Biochemist: The target is a bacterial 8-oxo-dGTP diphosphatase: MKQVDVVGAVIINDNQKILSALRSQQMSLPGMWEFPGGKIEKGEKPQESLIREIEEELGCQIEVGELISDSVYEYPTVKVRLITYFAKVVSGEPMASEHEELRWITANELHSLEWAPADLPTIEKLSKEHILQFR

The starting minibinder is: QRKRLFPSSKDQAFFEANVEEVREVLEEDPEEAVRLMPRILEFFKEYFTPEQYEITRKRFEELLKEHLENQ

Computed backbone of the complex, before any changes:
């Protein structure tokens, strides 16, 4: 069974809010929420892929922090490995290009959104944090 | 950039991985590949948009045609 390796950024601001992205009607799983990111390309470190994908998708520059989750979600014929990291914006402002909406939410609001299945392990880990800060 | 087929790099990678998986099954066990394709496509109706589903369905038809031409 083939596996796709992807990265996602849990971007946290100074107000302990998390940047969440709504998948558009032109994307798969339309109307579900995700952490922004994308595919790890051959020869890239995960953190390099994440910086590149966030600039492409959101038009900003991030610093990548600690690993949050490294999990596999199994679809009928393909596995998706999602590696998520804490991140913070160091230049620019996040702006949606392909996503329908970007939303800054608190940790208490995580379960109010409908997340893509691959993002759920990251949600569980974030839900157990007493204080969400970039690290 | 491959955004004209799939606007997200995740979606593009997921599509390509499925195409490659089907290609490999066709080479190893063509009868299993033919049985597998309808079940995969049924899952994709739930996962993809209608437009992405049609691109995927057409690609699977192309793979089958290429396989038969190489017999």
């Amino acid at each position: 069974m083939k596996q796709v390796d992807v990265v996602g950024a849990v971007i946290i601001n100074d107000n302990q809010k998390i940047l969440s992205a709504l998948r558009s009607q032109q994307m798969s799983l339309p109307g579900m929420w995700e952490f922004p990111g994308g595919k790890i390309e051959k020869g890239e470190k995960p953190q390099e892929s994440l910086i590149r994908e966030i600039e492409e998708e959101l038009g900003c520059q991030i610093e990548v922090g600690e690993l949050i989750s490294d999990s596999v979600y199994e679809y009928p014929t393909v596995k998706v490995r999602l590696i998520t990291y804490f991140a913070k914006v160091v230049s620019g402002e996040p702006m949606a290009s392909e996503h329908e909406e970007l939303r800054w939410i608190t940790a208490n609001e995580l379960h109010s959104l409908e997340w893509a299945p691959a993002d759920l392990p990251t949600i569980e880990k974030l839900s157990k944090e007493h204080i969400l800060q970039f690290r | 950039q491959r955004k004209r087929l799939f606007p997200s790099s995740k979606d593009q990678a997921f599509f390509e991985a499925n195409v490659e998986e089907v290609r490999e099954v066709l080479e190893e066990d063509p009868e299993e590949a033919v049985r597998l394709m309808p079940r995969i496509l049924e899952f994709f109706k739930e996962y993809f948009t209608p437009e992405q589903y049609e691109i995927t369905r057409k690609r699977f038809e192309e793979l089958l045609k290429e396989h038969l031409e190489n017999q």

Structural biologist: All the structures and binding outcomes here are computed predictions, not measurements.

Biochemist: Binder Thr49, in a loop, rests against target Gln26. Is binding preserved in p.Thr49Trp?

Structural biologist: No, it's predicted to fall, so the starting design remains our baseline. Tryptophan reaches target Gln25 as well as Gln26, but binder Tyr47 loses target Tyr75. Accommodating the bulky ring may disturb neighboring packing.

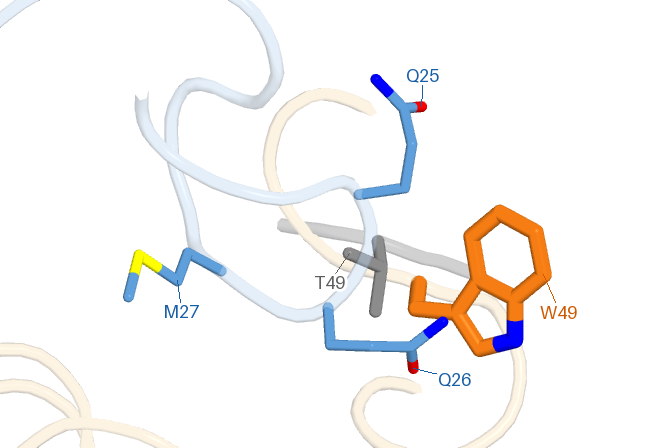
The p.Thr49Trp swap, with the old side chain gray, the new one orange, and target Gln25, Gln26 and Met27 blue. Only one of the repeated predictions is pictured each time, with dashes for its possible hydrogen bonds; the discussion ignores those that don't recur across predictions.

Biochemist: What's the binding verdict on p.Gln1Phe/p.Asp11Leu? Binder Gln1 has no consistent partner, while Asp11, in helix 1, forms a salt bridge with target Arg23 and hydrogen bonds with target Ser28.

Structural biologist: Unfavorable: much weaker predicted binding. The binder can't be placed reliably. Leucine cannot make aspartate's polar bonds, a likely cause, though both swaps could contribute.

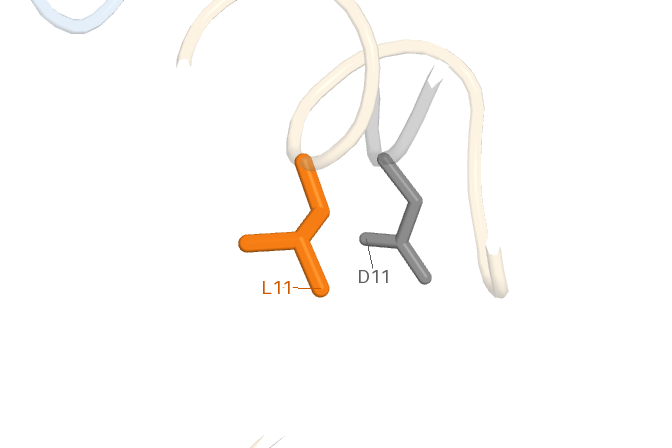
The p.Asp11Leu swap, with the old binder overlaid on the new pose.

Biochemist: Binder Ile40, in helix 2, touches target Thr77, and binder loop residue Phe48 touches target Ser28. Does p.Ile40Leu/p.Phe48Lys make the design stick better?

Structural biologist: No, predicted binding is far worse. No dependable pose emerges to explain why, though replacing an aromatic ring with a charge may spoil packing.

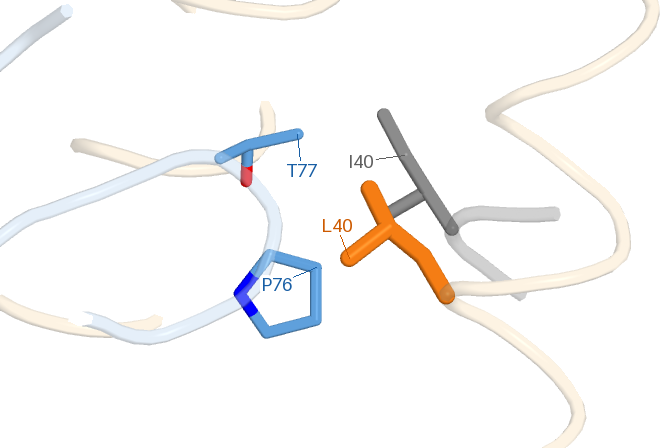
The p.Ile40Leu swap beside target Pro76 and Thr77.

Biochemist: In helix 1, binder Ala17 grazes target Lys2, Val4 and Val78. Binder Glu21 contacts target Met1 and Lys2, hydrogen-bonding to the latter's backbone. Does binding survive p.Ala17Leu/p.Glu21Leu?

Structural biologist: It's predicted to weaken. Leu17 fits against target residues Lys2 through Val4, plus Val78, but Leu21 loses the hydrogen bond, and packing elsewhere thins. Extra hydrophobic contact apparently doesn't compensate.

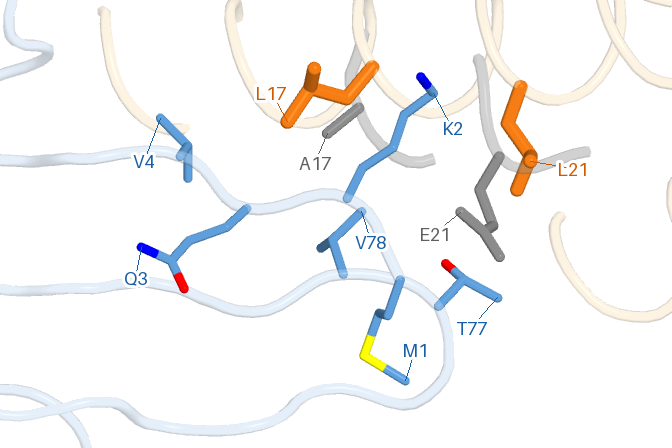
The p.Ala17Leu/p.Glu21Leu swaps near target Met1, Lys2, Gln3, Val4 and Val78.

Biochemist: Binder Asn18, in helix 1, hydrogen-bonds to target Thr77 and touches target Val78. What's the verdict on p.Asn18Met?

Structural biologist: Unfavorable: weaker modelled binding. Methionine only brushes those residues. Binder Leu36 gains contact with target Thr77, but the lost hydrogen bond probably matters more.

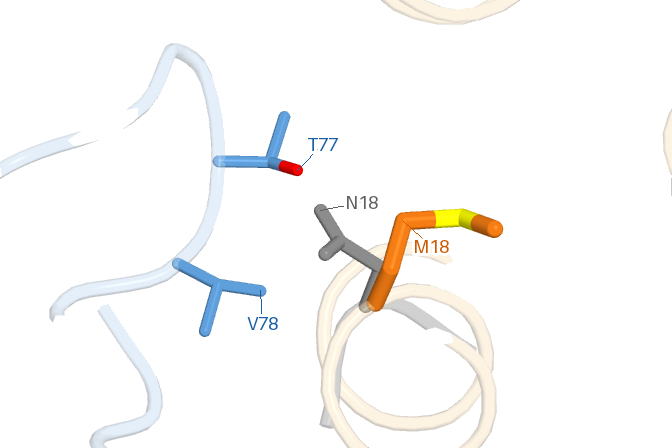
The p.Asn18Met swap beside target Thr77 and Val78.

Biochemist: Binder Pro7, in a loop, lies against target Gln26, Met27 and Glu98; binder Phe15, in helix 1, has no regular contact. Does p.Pro7Val/p.Phe15Tyr help it stick?

Structural biologist: Yes, predicted binding improves, and this becomes the baseline. Val7 touches only target Glu98, and Tyr15 finds no lasting partner. The contacts don't explain the gain, and neither swap can take sole credit.

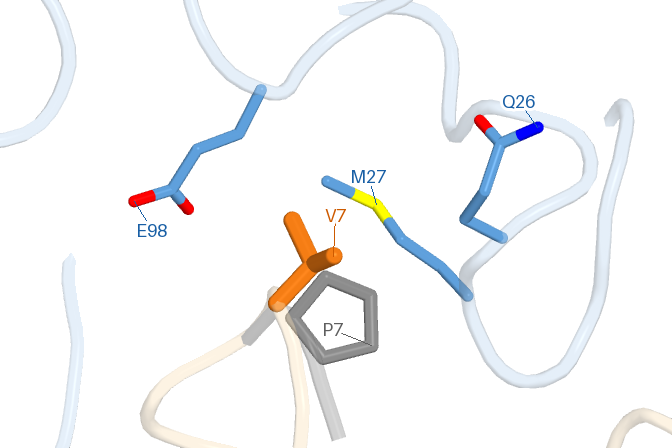
The p.Pro7Val swap with target Gln26, Met27 and Glu98.

Biochemist: Binder Asp11 holds target Arg23 and Ser28, while Glu20, along the same helix, leans on target Lys2. Is binding preserved in p.Asp11Ser/p.Glu20Tyr?

Structural biologist: No, it's predicted to drop sharply, leaving no trustworthy pose. Serine is short and uncharged, so I suspect the missing salt bridge, though the tyrosine may also hurt.

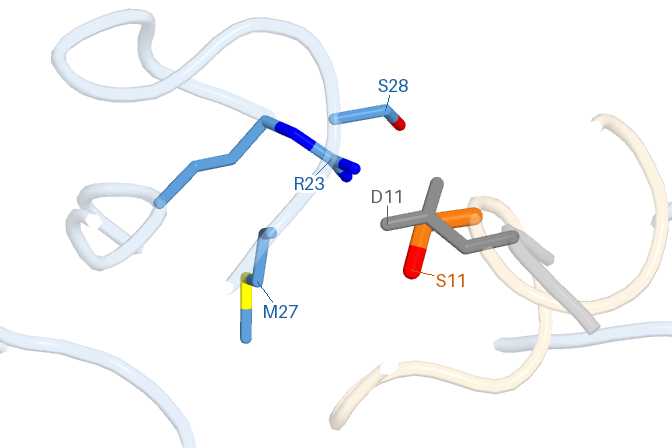
The p.Asp11Ser swap with target Arg23, Met27 and Ser28.

Biochemist: In the baseline, binder loop residue Arg4 forms a salt bridge with target Glu98. What's the verdict on p.Arg4His?

Structural biologist: Unfavorable: computed binding weakens. Histidine makes no persistent target contact, probably because it is shorter and mostly neutral.

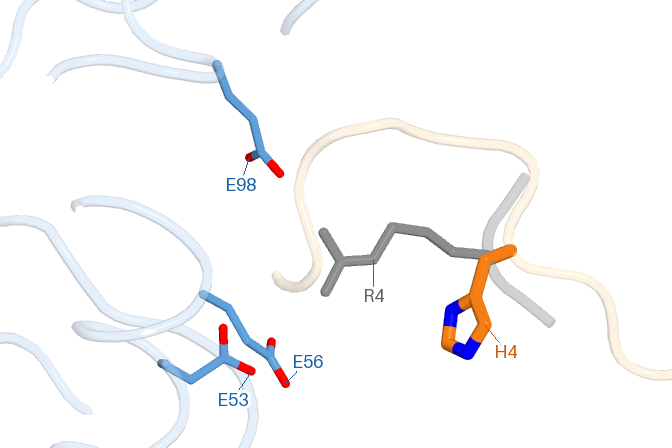
The p.Arg4His swap with target Glu53, Glu56 and Glu98.

Biochemist: Binder Glu24, in helix 1, pairs with target Lys2's charge; binder Gln52, in helix 3, hydrogen-bonds to target Gln26's backbone. I'd value your view: does p.Glu24Gln/p.Gln52Ile stick better?

Structural biologist: No, it's expected to bind worse. Gln24 makes a hydrogen bond to target Lys2 in place of the salt bridge, and Ile52 has no stable contact. Either polar loss could be responsible.

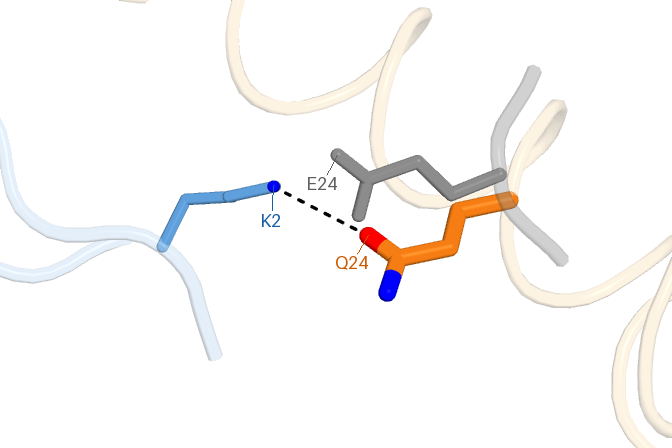
The p.Glu24Gln swap beside target Lys2.

Biochemist: Returning to binder Arg4 and its bridge to target Glu98, is binding preserved in p.Arg4Val?

Structural biologist: No, predicted binding is reduced. Valine, like histidine, fails to engage the target consistently, suggesting this position needs reach and positive charge.

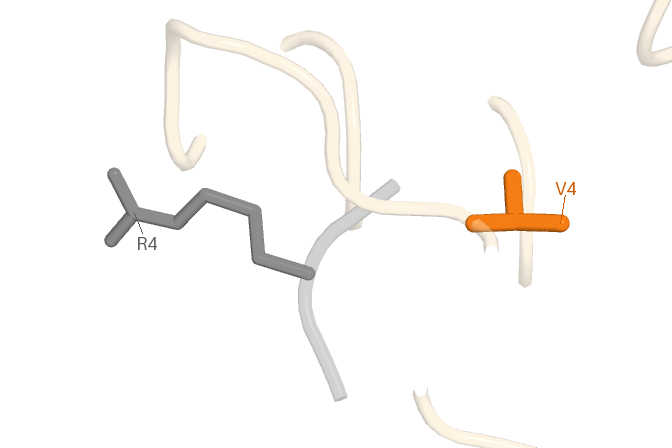
The p.Arg4Val swap, with the old binder superimposed on the new pose.

Biochemist: Binder loop residue Leu5 has no regular partner, and binder Glu21 now just rests against target Lys2. What's the verdict on p.Leu5Tyr/p.Glu21Asp?

Structural biologist: Favorable: stronger predicted binding, so both swaps join the baseline. Tyr5 makes no lasting contact, and Asp21, shorter but still acidic, stays against target Lys2. Those contacts leave the improvement unexplained.

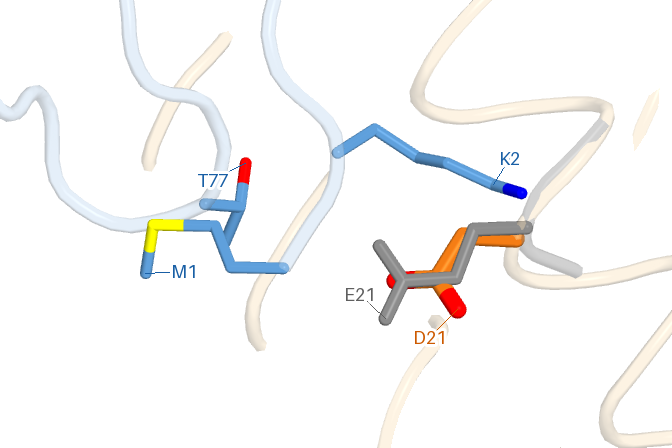
The p.Glu21Asp swap with target Met1, Lys2 and Thr77.

Biochemist: Binder Asn18 hydrogen-bonds to target Thr77, and binder Phe48 sits against target Ser28. Does p.Asn18Leu/p.Phe48Thr tighten binding?

Structural biologist: No, modelled binding is much worse. Both replacements touch the same partners, but the hydrogen bond disappears, and binder Ala13, Ala17 and Phe43 lose some packing. The pair may unsettle how the helices sit.

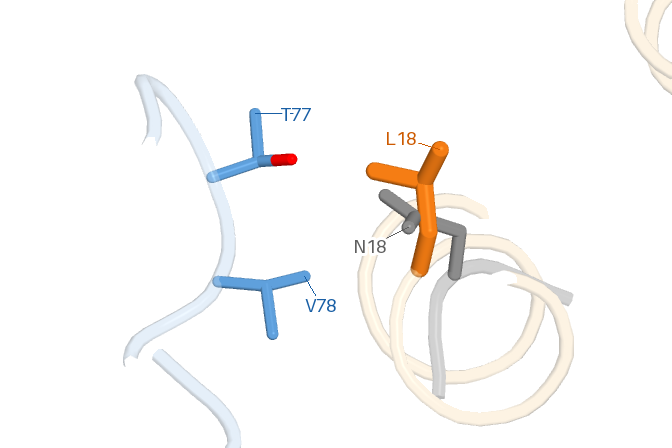
The p.Asn18Leu swap beside target Thr77 and Val78.

Biochemist: Binder Phe43, in helix 2, spans target Tyr75 through Val78, while binder Phe48 meets target Ser28. Does binding hold up in p.Phe43Val/p.Phe48Leu?

Structural biologist: No, it's predicted to fall steeply. Val43 reaches only target Pro76, and Leu48 merely skims target Ser28. Despite new contacts elsewhere, the smaller side chains apparently can't replace the rings' broad surfaces.

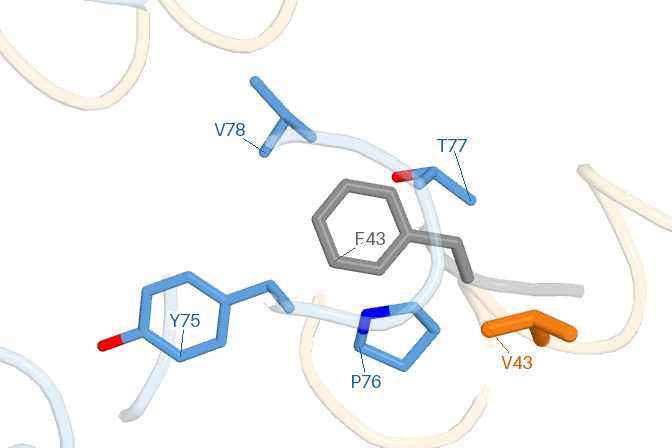
The p.Phe43Val swap with target Tyr75, Pro76, Thr77 and Val78.

Biochemist: Binder Asp21 touches target Lys2, and binder Gln52 bonds to target Gln26's backbone. What's the verdict on p.Asp21Glu/p.Gln52Glu?

Structural biologist: Unfavorable: weaker computed binding. Glu21 gains a hydrogen bond to target Met1's backbone, but Glu52 only grazes target Gln26 through Ser28. Glutamate lacks glutamine's hydrogen-bond donor, which may matter, as may undoing the earlier swap at 21.

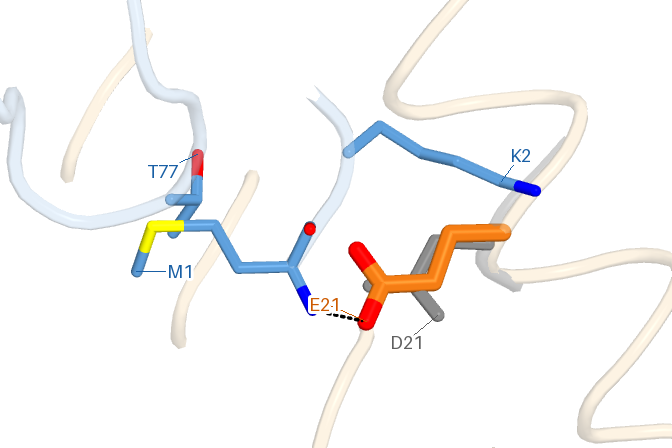
The p.Asp21Glu swap with target Met1, Lys2 and Thr77.

Biochemist: Binder Phe14, in helix 1, nestles among target Val4, Tyr75, Val78 and Val80. Does p.Phe14Met make it stick better?

Structural biologist: Yes, predicted binding improves, and this design becomes the baseline. Methionine keeps all those partners except Val4. Its flexible chain may fit this hydrophobic patch more comfortably than a rigid ring.

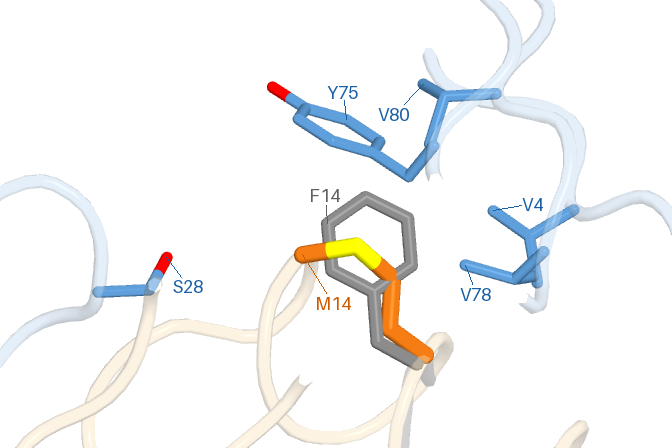
The p.Phe14Met swap among target Val4, Tyr75, Val78 and Val80.

Biochemist: Binder Tyr47, in helix 2, contacts target Leu29, Tyr75 and Pro76, sharing a backbone hydrogen bond with Leu29. Binder Phe48 adjoins target Ser28. Is binding preserved in p.Tyr47Asn/p.Phe48Trp?

Structural biologist: No, it's expected to decline. Trp48 still meets target Ser28, and Asn47 keeps the backbone bond but loses tyrosine's packing, a plausible cause. Binder Lys10 and Phe43 also lose some contact.

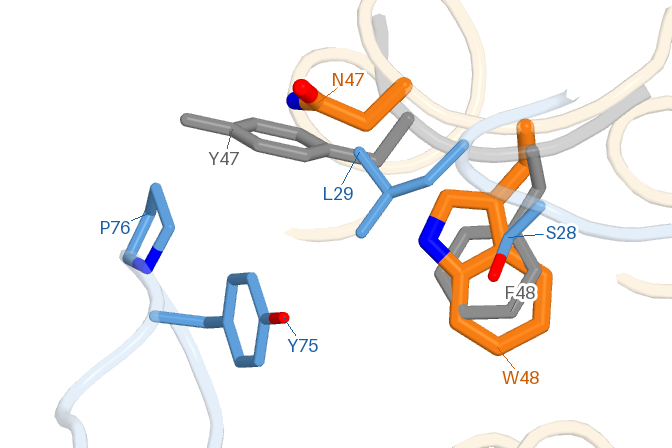
The p.Tyr47Asn/p.Phe48Trp swaps with target Ser28, Leu29, Tyr75 and Pro76.

Biochemist: What's the verdict on p.Asp11His, at the binder's salt bridge to target Arg23 and hydrogen bonds to target Ser28?

Structural biologist: Unfavorable: far weaker predicted binding. Histidine hydrogen-bonds to target Arg23 and touches target Met27, but the salt bridge and Ser28 bonds vanish, as does binder Tyr47's backbone bond to target Leu29. This lone swap suggests that aspartate's charge and compact shape matter, consistent with the leucine and serine designs.

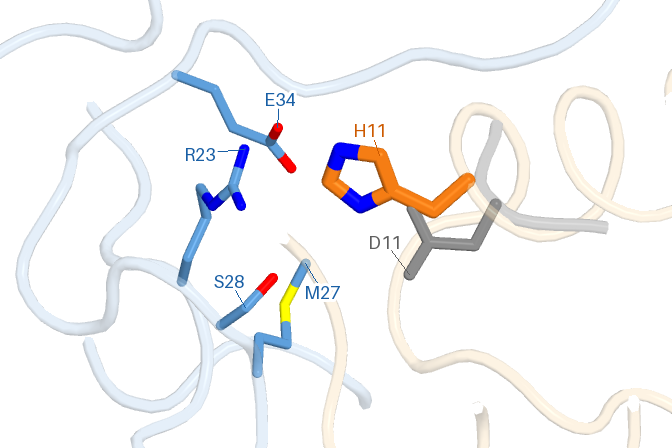
The p.Asp11His swap with target Arg23, Met27, Ser28 and Glu34.

Biochemist: Which design comes out best overall?

Structural biologist: The one carrying p.Leu5Tyr/p.Pro7Val/p.Phe14Met/p.Phe15Tyr/p.Glu21Asp, predicted to bind far better than the start, with a confidently modelled interface: QRKRYFVSSKDQAMYEANVEDVREVLEEDPEEAVRLMPRILEFFKEYFTPEQYEITRKRFEELLKEHLENQ

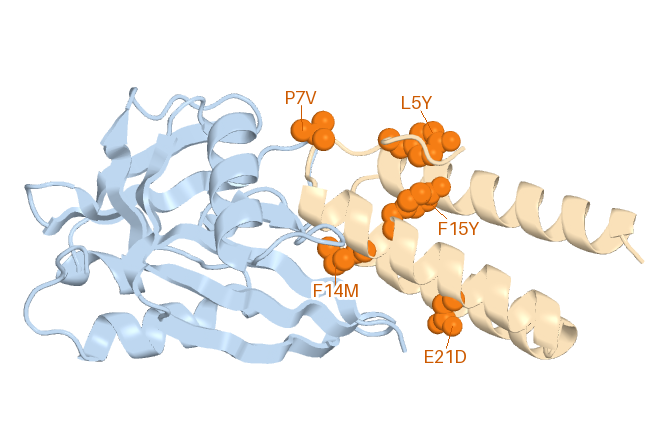
The final complex, with the target pale blue, the binder pale orange and the changed side chains as orange spheres.

Biochemist: So what does this target want from a binder?

Structural biologist: The predictions favor a polar anchor on helix 1, most clearly binder Asp11 against target Arg23 and Ser28. Nearby, binder Lys10 pairs with target Glu34, and binder Ser9 bonds to target Lys39 and Glu53, though neither position is varied here. Also favored are a long cation at binder position 4 for target Glu98 and asparagine at 18 for target Thr77. Paired swaps more tentatively support acids at binder 21 and 24 near target Lys2, and glutamine at 52 for target Gln26's backbone.

For packing, the predictions prefer flexible methionine at binder 14 and, again from paired swaps, the original aromatics at 43, 47 and 48. Binder Tyr5, Val7 and Tyr15 accompany gains, but their individual roles are unclear. The predictions argue against removing salt bridges, trading hydrogen-bonding groups for hydrophobic ones, shrinking the helix 2 aromatics, or placing a bulky ring at 49.